# Designing a nanobody against a secreted Colletotrichum protein

Target, a secreted protein from the Colletotrichum orbiculare species complex: MRITTALSALSIVSGAFAGCFTSGEESHPTEANIYFHIWRGCQSWFRPDYKPFESRSICLFDRTGQRWDLVVTHEENQDNALVDRHCYYGLAEQAQCKFGGERRVGPFTFRADPQSGDCPEDVPGVQVVDASGEALAEFDEDVVTASSTEEAT

Starting nanobody: QVQLQESGGGLVQAGGSLRLSCAASGRTLRPLDVGWFRQAPGKEREFVAAILFFDDETKYVDSVKGRFTISRDNSKNTVYLEMNSLKPEDTAVYYCGAPGPGAYDIEKPSDDDYWGQGTQVTVSS

Modelled complex:
């Protein structure tokens, strides 16, 4: 939506559903397993402590030319901590939307947005992640041993 | 907009077996943690079993360990609960559920999570 009222442009859908965008770059099959990388981000870059209004992003790209912008924004004027499953459930819901989505859940807004083009370089608050050729085997193969060792840091 | 539908409940004698199914429509279950819960008359809904999205790790309440098995078939967008060695105390309405975006843990359900309508399991002695 190109409406100029940016603050009112938040697509908040109450209830059990994502705030899906209605247009834009379409999600499609890629080498990247978006959900694996959301979970990884929710174990690290996106956590734990947010200052007021702090935003953190992952720009995830692969060799098919699609990228994903994953964004967590803290919306409150006090410090908050983000729980790993809350992070995952918030972002993963948006990633299931055909054009991505954005939804506020409690003190955090979660956005997952498929895009074309290159990830930015050297932008504060943005982690760039190369997902080429990595995640499909682990996600699609149901590799129990590899997945069950996620706890080991 | 995920819609969950349980099936496979019924009346069974103690020691018997049932397989419950939780079929989803609207969205795929693959990226979600999915759980089974049950509610006996006059009791709170309790956690039974879960299968986690990342690695298909499974969790069970102690009273069903070794008797119940949760599994998933992503090609059918369905999660199963195989229930063996059923006891009268397993009698309940069984629900499948998936965490909504505000959830913190699969074992701690809330009304804002995604729920099926439930299927009755009755175990007679």
């Amino acid at each position: 939506m190109r409406i100029t009222t940016a603050l009112s442009a938040l697509s908040i859908v109450s209830g059990a559903f994502a705030g899906c965008f209605t247009s834009g770059e379409e999600s499609h099959p890629t080498e990247a397993n978006i959900y694996f990388h959301i979970w990884r981000g929710c174990q690290s870059w996106f956590r734990p402590d947010y200052k007021p209004f702090e935003s953190r992003s992952i720009c995830l790209f692969d060799r098919t030319g699609q990228r994903w912008d994953l964004v967590v924004t803290h919306e409150e004027n006090q410090d908050n901590a983000l729980v790993d499953r809350h992070c995952y459930y918030g972002l993963a819901e948006q990633a299931q939307c055909k054009f991505g989505g954005e939804r506020r859940v409690g003190p955090f807004t979660f956005r997952a947005d498929p895009q074309s083009g290159d990830c930015p370089e050297d932008v504060p608050g943005v982690q760039v992640v190369d997902a080429s050729g990595e995640a499909l085997a682990e996600f699609d193969e149901d590799v129990v041993t590899a997945s069950s060792t996620e706890e080991a840091t | 907009q995920v819609q969950l539908q349980e099936s496979g409940g019924g009346l069974v004698q103690a020691g018997g077996s049932l397989r419950l199914s939780c079929a989803a429509s609207g969205r795929t279950l693959r990226p979600l943690d999915v759980g089974w819960f049950r509610q006996a008359p006059g009791k709170e809904r309790e956690f039974v079993a879960a299968i986690l999205f990342f690695d298909d790790e499974t969790k069970y309440v102690d009273s069903v360990k070794g008797r119940f098995t949760i599994s998933r078939d992503n090609s059918k967008n369905t999660v199963y609960l195989e229930m063996n060695s059923l006891k009268p105390e397993d009698t309940a309405v069984y629900y499948c559920g998936a965490p909504g975006p505000g959830a913190y843990d699969i074992e701690k359900p809330s009304d804002d999570d995604y729920w099926g309508q439930g299927t009755q399991v009755t175990v007679s002695s």

The site was largely helical, with an aromatic patch (Tyr35, Phe36, Trp39, Tyr88, Tyr89) and polar residues including Arg85, His86, Glu93 and Gln96. All three binder CDR loops touched it. Residues are numbered sequentially along each chain, not by an antibody scheme.

Every structure and statement about binding here comes from computation, not measurement. Each variant was compared with the template, the best design up to that point.

## 1. Y104F

Binder Tyr104, in CDR3, lay against target Val83 and His86. With phenylalanine there, the modelled interaction got much weaker. No reliable pose emerged, so any role for the missing hydroxyl remained conjecture.

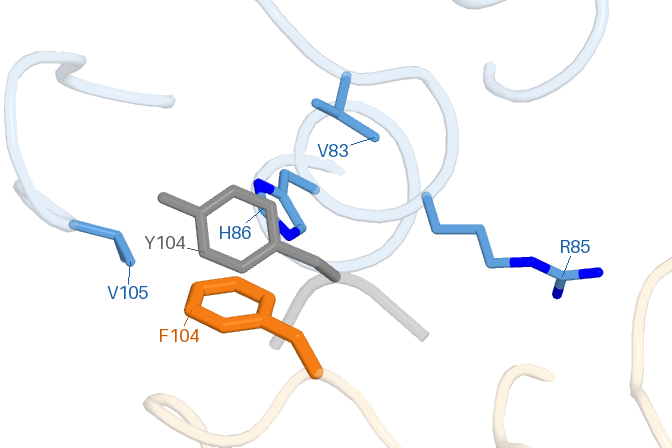
Y104F near target Val83, Arg85, His86 and Val105, with the old side chain gray, the new orange and target residues blue. Dashes in these pictures mark polar contacts in a single prediction; some don't hold up in repeat predictions, and the text doesn't count them.

## 2. G100F

Gly100 in CDR3 only grazed target Tyr89. The phenylalanine variant ranked far lower and could not be placed with confidence. A ring may have crowded the interface or restricted a backbone that needed glycine's flexibility.

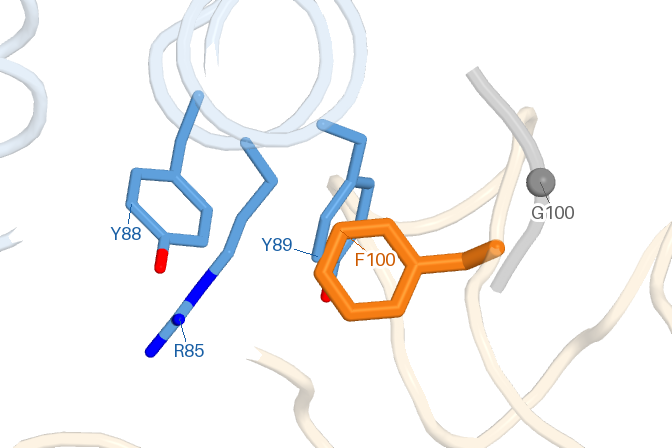
G100F laid onto the template's pose, near target Arg85, Tyr88 and Tyr89.

## 3. Y114H

Tyr114 in CDR3 hydrogen-bonded to target Glu93. Histidine was predicted to weaken binding, and the pose became uncertain. The shorter side chain perhaps could not reach the carboxylate.

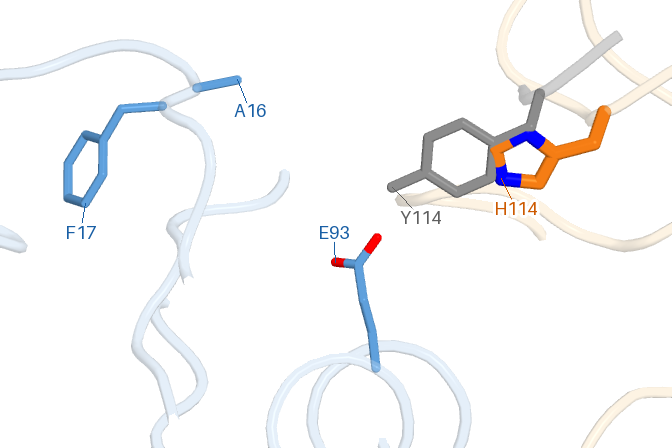
Y114H with target Ala16, Phe17 and Glu93.

## 4. G102S

Gly102 in CDR3 brushed target His86 and Val105. The serine variant ranked higher and became the template.

Serine made equally little contact, but the pose shifted. Binder Asp112 gained a salt bridge to target Arg103, the Pro101 backbone hydrogen-bonded to target His86, and binder Arg30 met target Asp140. Binder Thr28 and Pro31 lost contacts with target Gln96. The benefit was probably indirect, through a better seating of the loop.

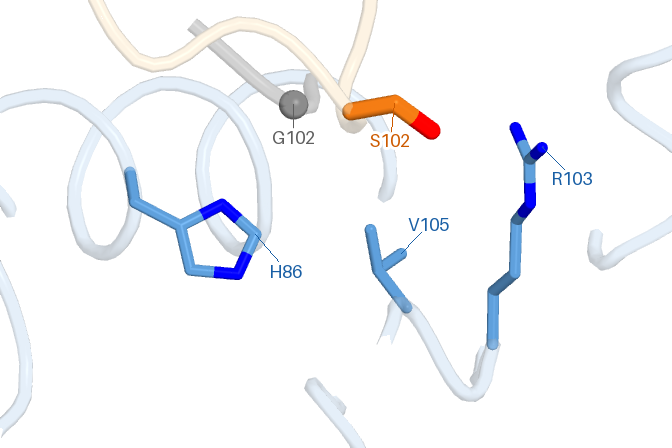
G102S with target His86, Arg103 and Val105.

## 5. F53W

Phe53 in CDR2 rested on target Trp39, Tyr88 and Phe139. Tryptophan brought a predicted loss.

The larger ring exchanged target Phe139 for Tyr35, and the binder moved. Its Thr28 regained the hydrogen bond to target Gln96, but three contacts went: binder Arg30 with Asp140, Asp33 packing on Tyr89, and the Pro101 hydrogen bond to His86. Accommodating the ring here apparently cost more than it returned.

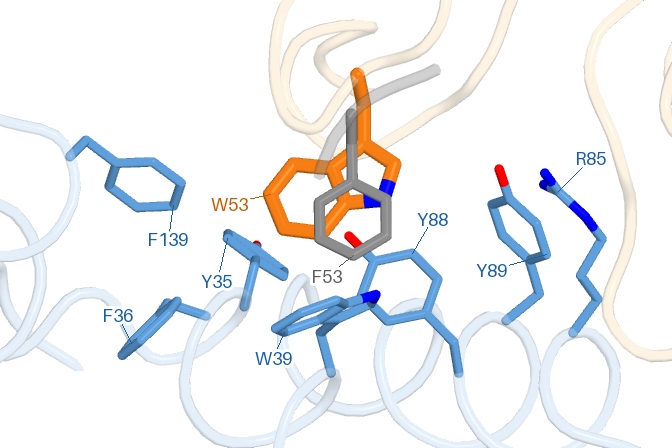
F53W among target Tyr35, Phe36, Trp39, Arg85, Tyr88, Tyr89 and Phe139.

## 6. L32R

Leu32 in CDR1 made only glancing contact with target Gln96. The arginine variant was predicted to bind more weakly. In a shifted pose, Arg32 formed a salt bridge with target Glu93 and a hydrogen bond with Gln96. These seemingly favorable contacts did not explain the loss.

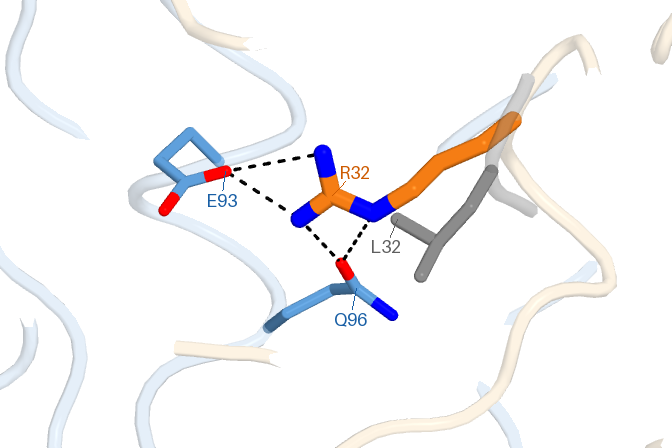
L32R with target Glu93 and Gln96.

## 7. L32R and F53W

This variant replaced both binder Leu32, at the edge of target Gln96, and Phe53, against target Trp39, Tyr88 and Phe139. The predicted loss was large, and no dependable pose remained. Each mutation alone had moved the binder, and the two adjustments may have conflicted in this template.

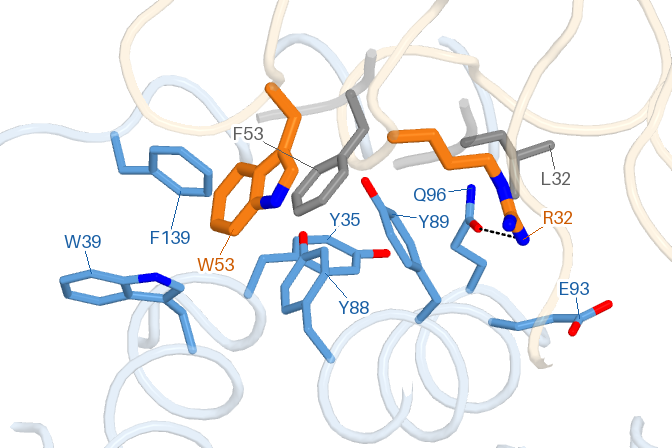
L32R and F53W with target Tyr35, Trp39, Tyr88, Tyr89, Glu93, Gln96 and Phe139.

## 8. Y104N

Binder Tyr104, still against target Val83 and His86, was changed to asparagine. The rank was essentially unchanged, and the template was kept. The pose shifted, with Asn104 just skimming target Val83, Arg85 and His86. Close packing by a ring therefore seemed dispensable here.

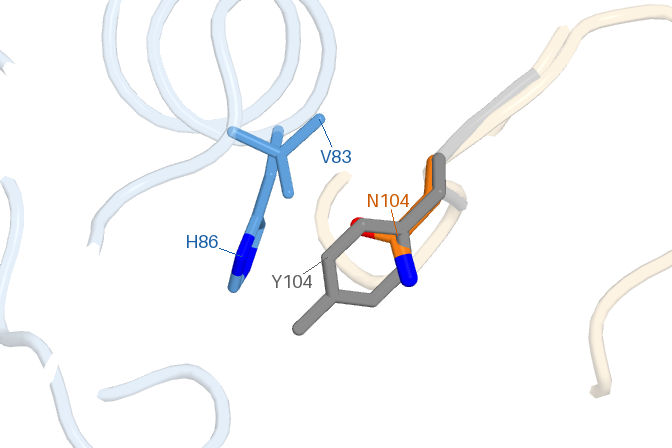
Y104N with target Val83 and His86, the template laid onto the new pose.

## 9. D113Y

Asp113 in CDR3 had no persistent contact with the target. Tyrosine was predicted to weaken binding greatly and left no trustworthy pose. Contacts offered no explanation, although the aspartate may have supported the loop's shape.

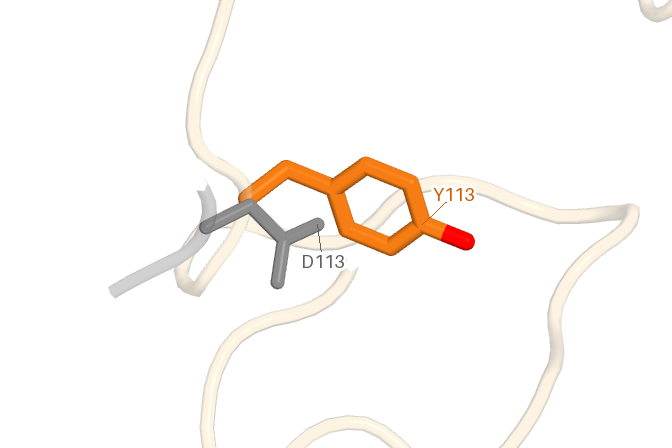
D113Y, with no target residue close enough to be drawn.

## 10. Y104W

Tryptophan replaced binder Tyr104 beside target Val83 and His86. The variant ranked far lower, without a well-defined pose. Since phenylalanine had also fared badly while asparagine was tolerated, this spot probably disfavored rings more hydrophobic than tyrosine.

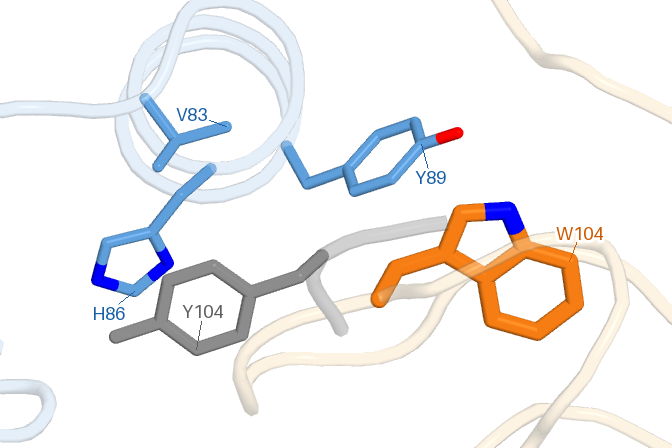
Y104W laid onto the template's pose, near target Val83, His86 and Tyr89.

## 11. F53W and Y104V

Binder Phe53 touched target Trp39, Tyr88 and Phe139, while Tyr104 touched target Val83 and His86. With tryptophan and valine in their places, the modelled interaction got stronger, and both mutations entered the template.

Trp53 kept all three partners, added target Tyr35 and hydrogen-bonded to Tyr88. Val104 retained Val83, and binder Arg30 left target Asp140 as the pose moved. Because F53W alone had ranked lower, the smaller residue at 104 may have let the indole settle. Valine was never tested alone.

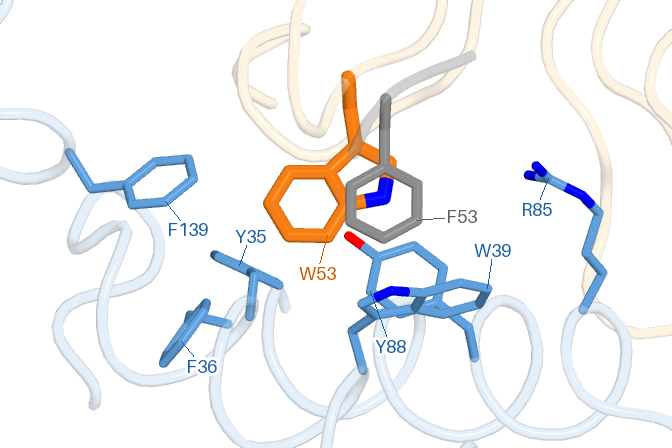
The F53W mutation with target Tyr35, Phe36, Trp39, Arg85, Tyr88 and Phe139.

## 12. R30K and D33Y

In CDR1, Arg30 lay on target Phe139. Asp33 formed a salt bridge with target Arg85 and both hydrogen-bonded to and pressed against Tyr89. Substituting lysine and tyrosine gave a large predicted loss and an unreliable pose. Removing the aspartate's polar contacts was a plausible cause, but neither mutation was isolated.

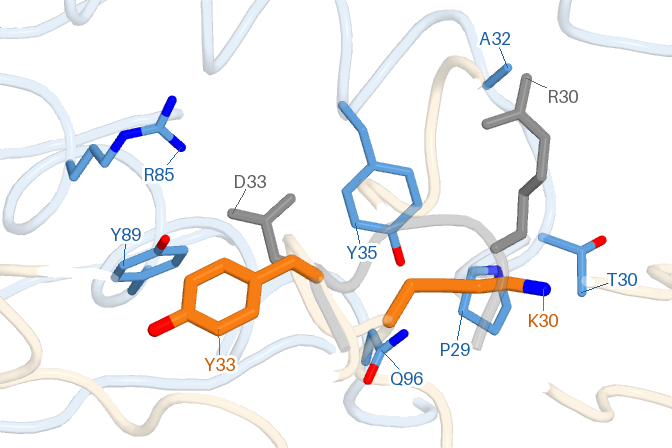
R30K and D33Y laid onto the template's pose, near target Pro29, Thr30, Ala32, Tyr35, Arg85, Tyr89 and Gln96.

## 13. L32R

Binder Leu32, still scarcely reaching target Gln96, was changed to arginine in the template carrying Trp53 and Val104. This variant was predicted to bind more tightly and became the template.

Arg32 again paired with target Glu93 and hydrogen-bonded to Gln96. The pose shifted, and binder Tyr114 now also leaned on Glu93. The sequence differed from variant 7 only by Val104, suggesting that a smaller residue there allowed a pose in which the charge pair paid off.

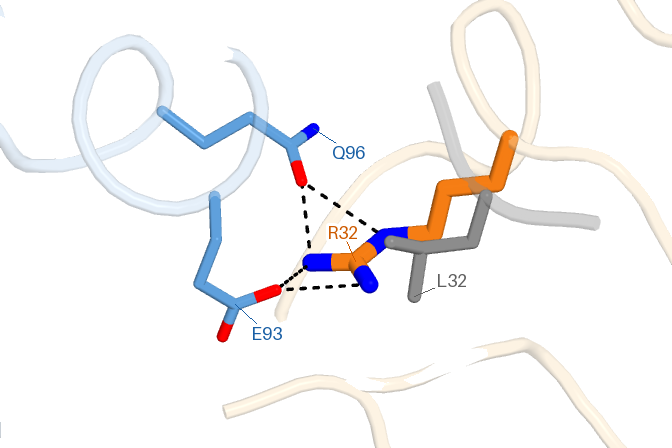
L32R beside target Glu93 and Gln96.

## 14. R30H

Arg30 in CDR1 rested against target Phe139. Histidine ranked lower. The binder shifted and His30 found no lasting partner, probably because it lacked arginine's reach.

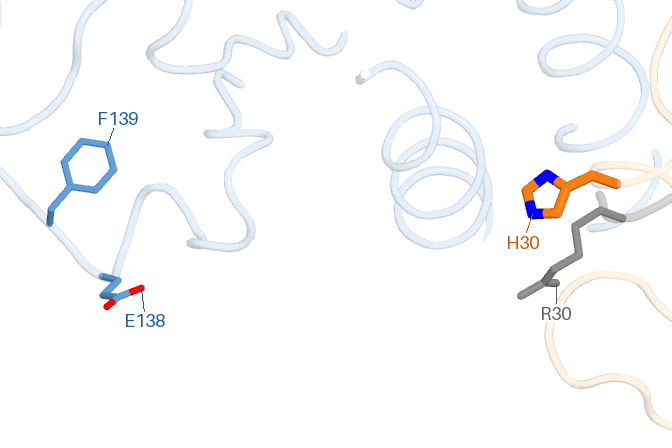
R30H with target Glu138 and Phe139.

## 15. I106F

Ile106 in CDR3 lightly touched target Tyr89. Phenylalanine produced a predicted gain and was carried forward. Its ring lay against target Arg85, while binder Pro101 lost contact with target Val105. An aromatic face suits arginine's flat, charged end and aliphatic stem, which may account for the gain.

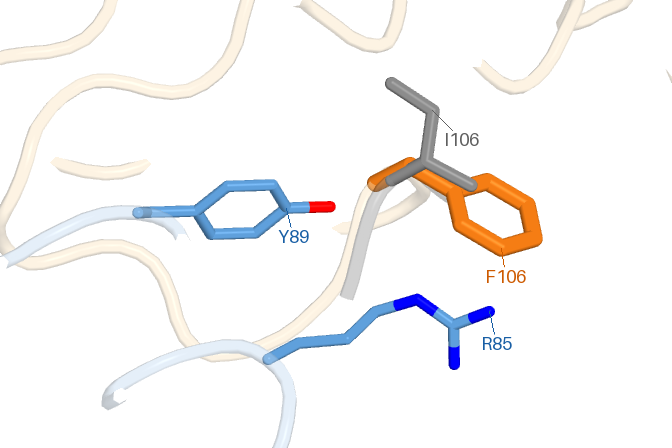
I106F with target Arg85 and Tyr89.

## The final design

The best design carried L32R, F53W, G102S, Y104V and I106F. It ranked far higher than the start, with a confidently predicted interface.

Final nanobody: QVQLQESGGGLVQAGGSLRLSCAASGRTLRPRDVGWFRQAPGKEREFVAAILWFDDETKYVDSVKGRFTISRDNSKNTVYLEMNSLKPEDTAVYYCGAPGPSAVDFEKPSDDDYWGQGTQVTVSS

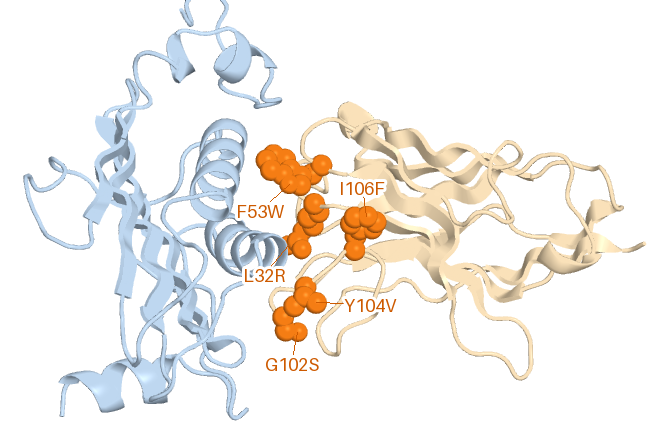
The final complex, with the target pale blue, the binder pale orange and mutated side chains as orange spheres.

## What this target wants

The predictions favor aromatic residues at binder positions 53 and 54, covering target Tyr35, Phe36, Trp39 and Tyr88, and another at 106 against target Arg85. Target Tyr89 is held by binder Asp33, Pro99 and Ala103, and target Tyr35 and Tyr88 also meet binder Pro31.

Polar partners complete the modelled interface: binder Arg32 for target Glu93 and Gln96, Tyr114 for Glu93, and Asp112 for target Arg103. Small residues suit CDR3, with glycine at 100, serine at 102 and valine at 104. Trp53 and Arg32 were favored only in designs containing Val104.

The predictions argue against phenylalanine at binder position 100, phenylalanine or tryptophan at 104, tyrosine at 113, histidine at 30 or 114, and the Lys30–Tyr33 combination.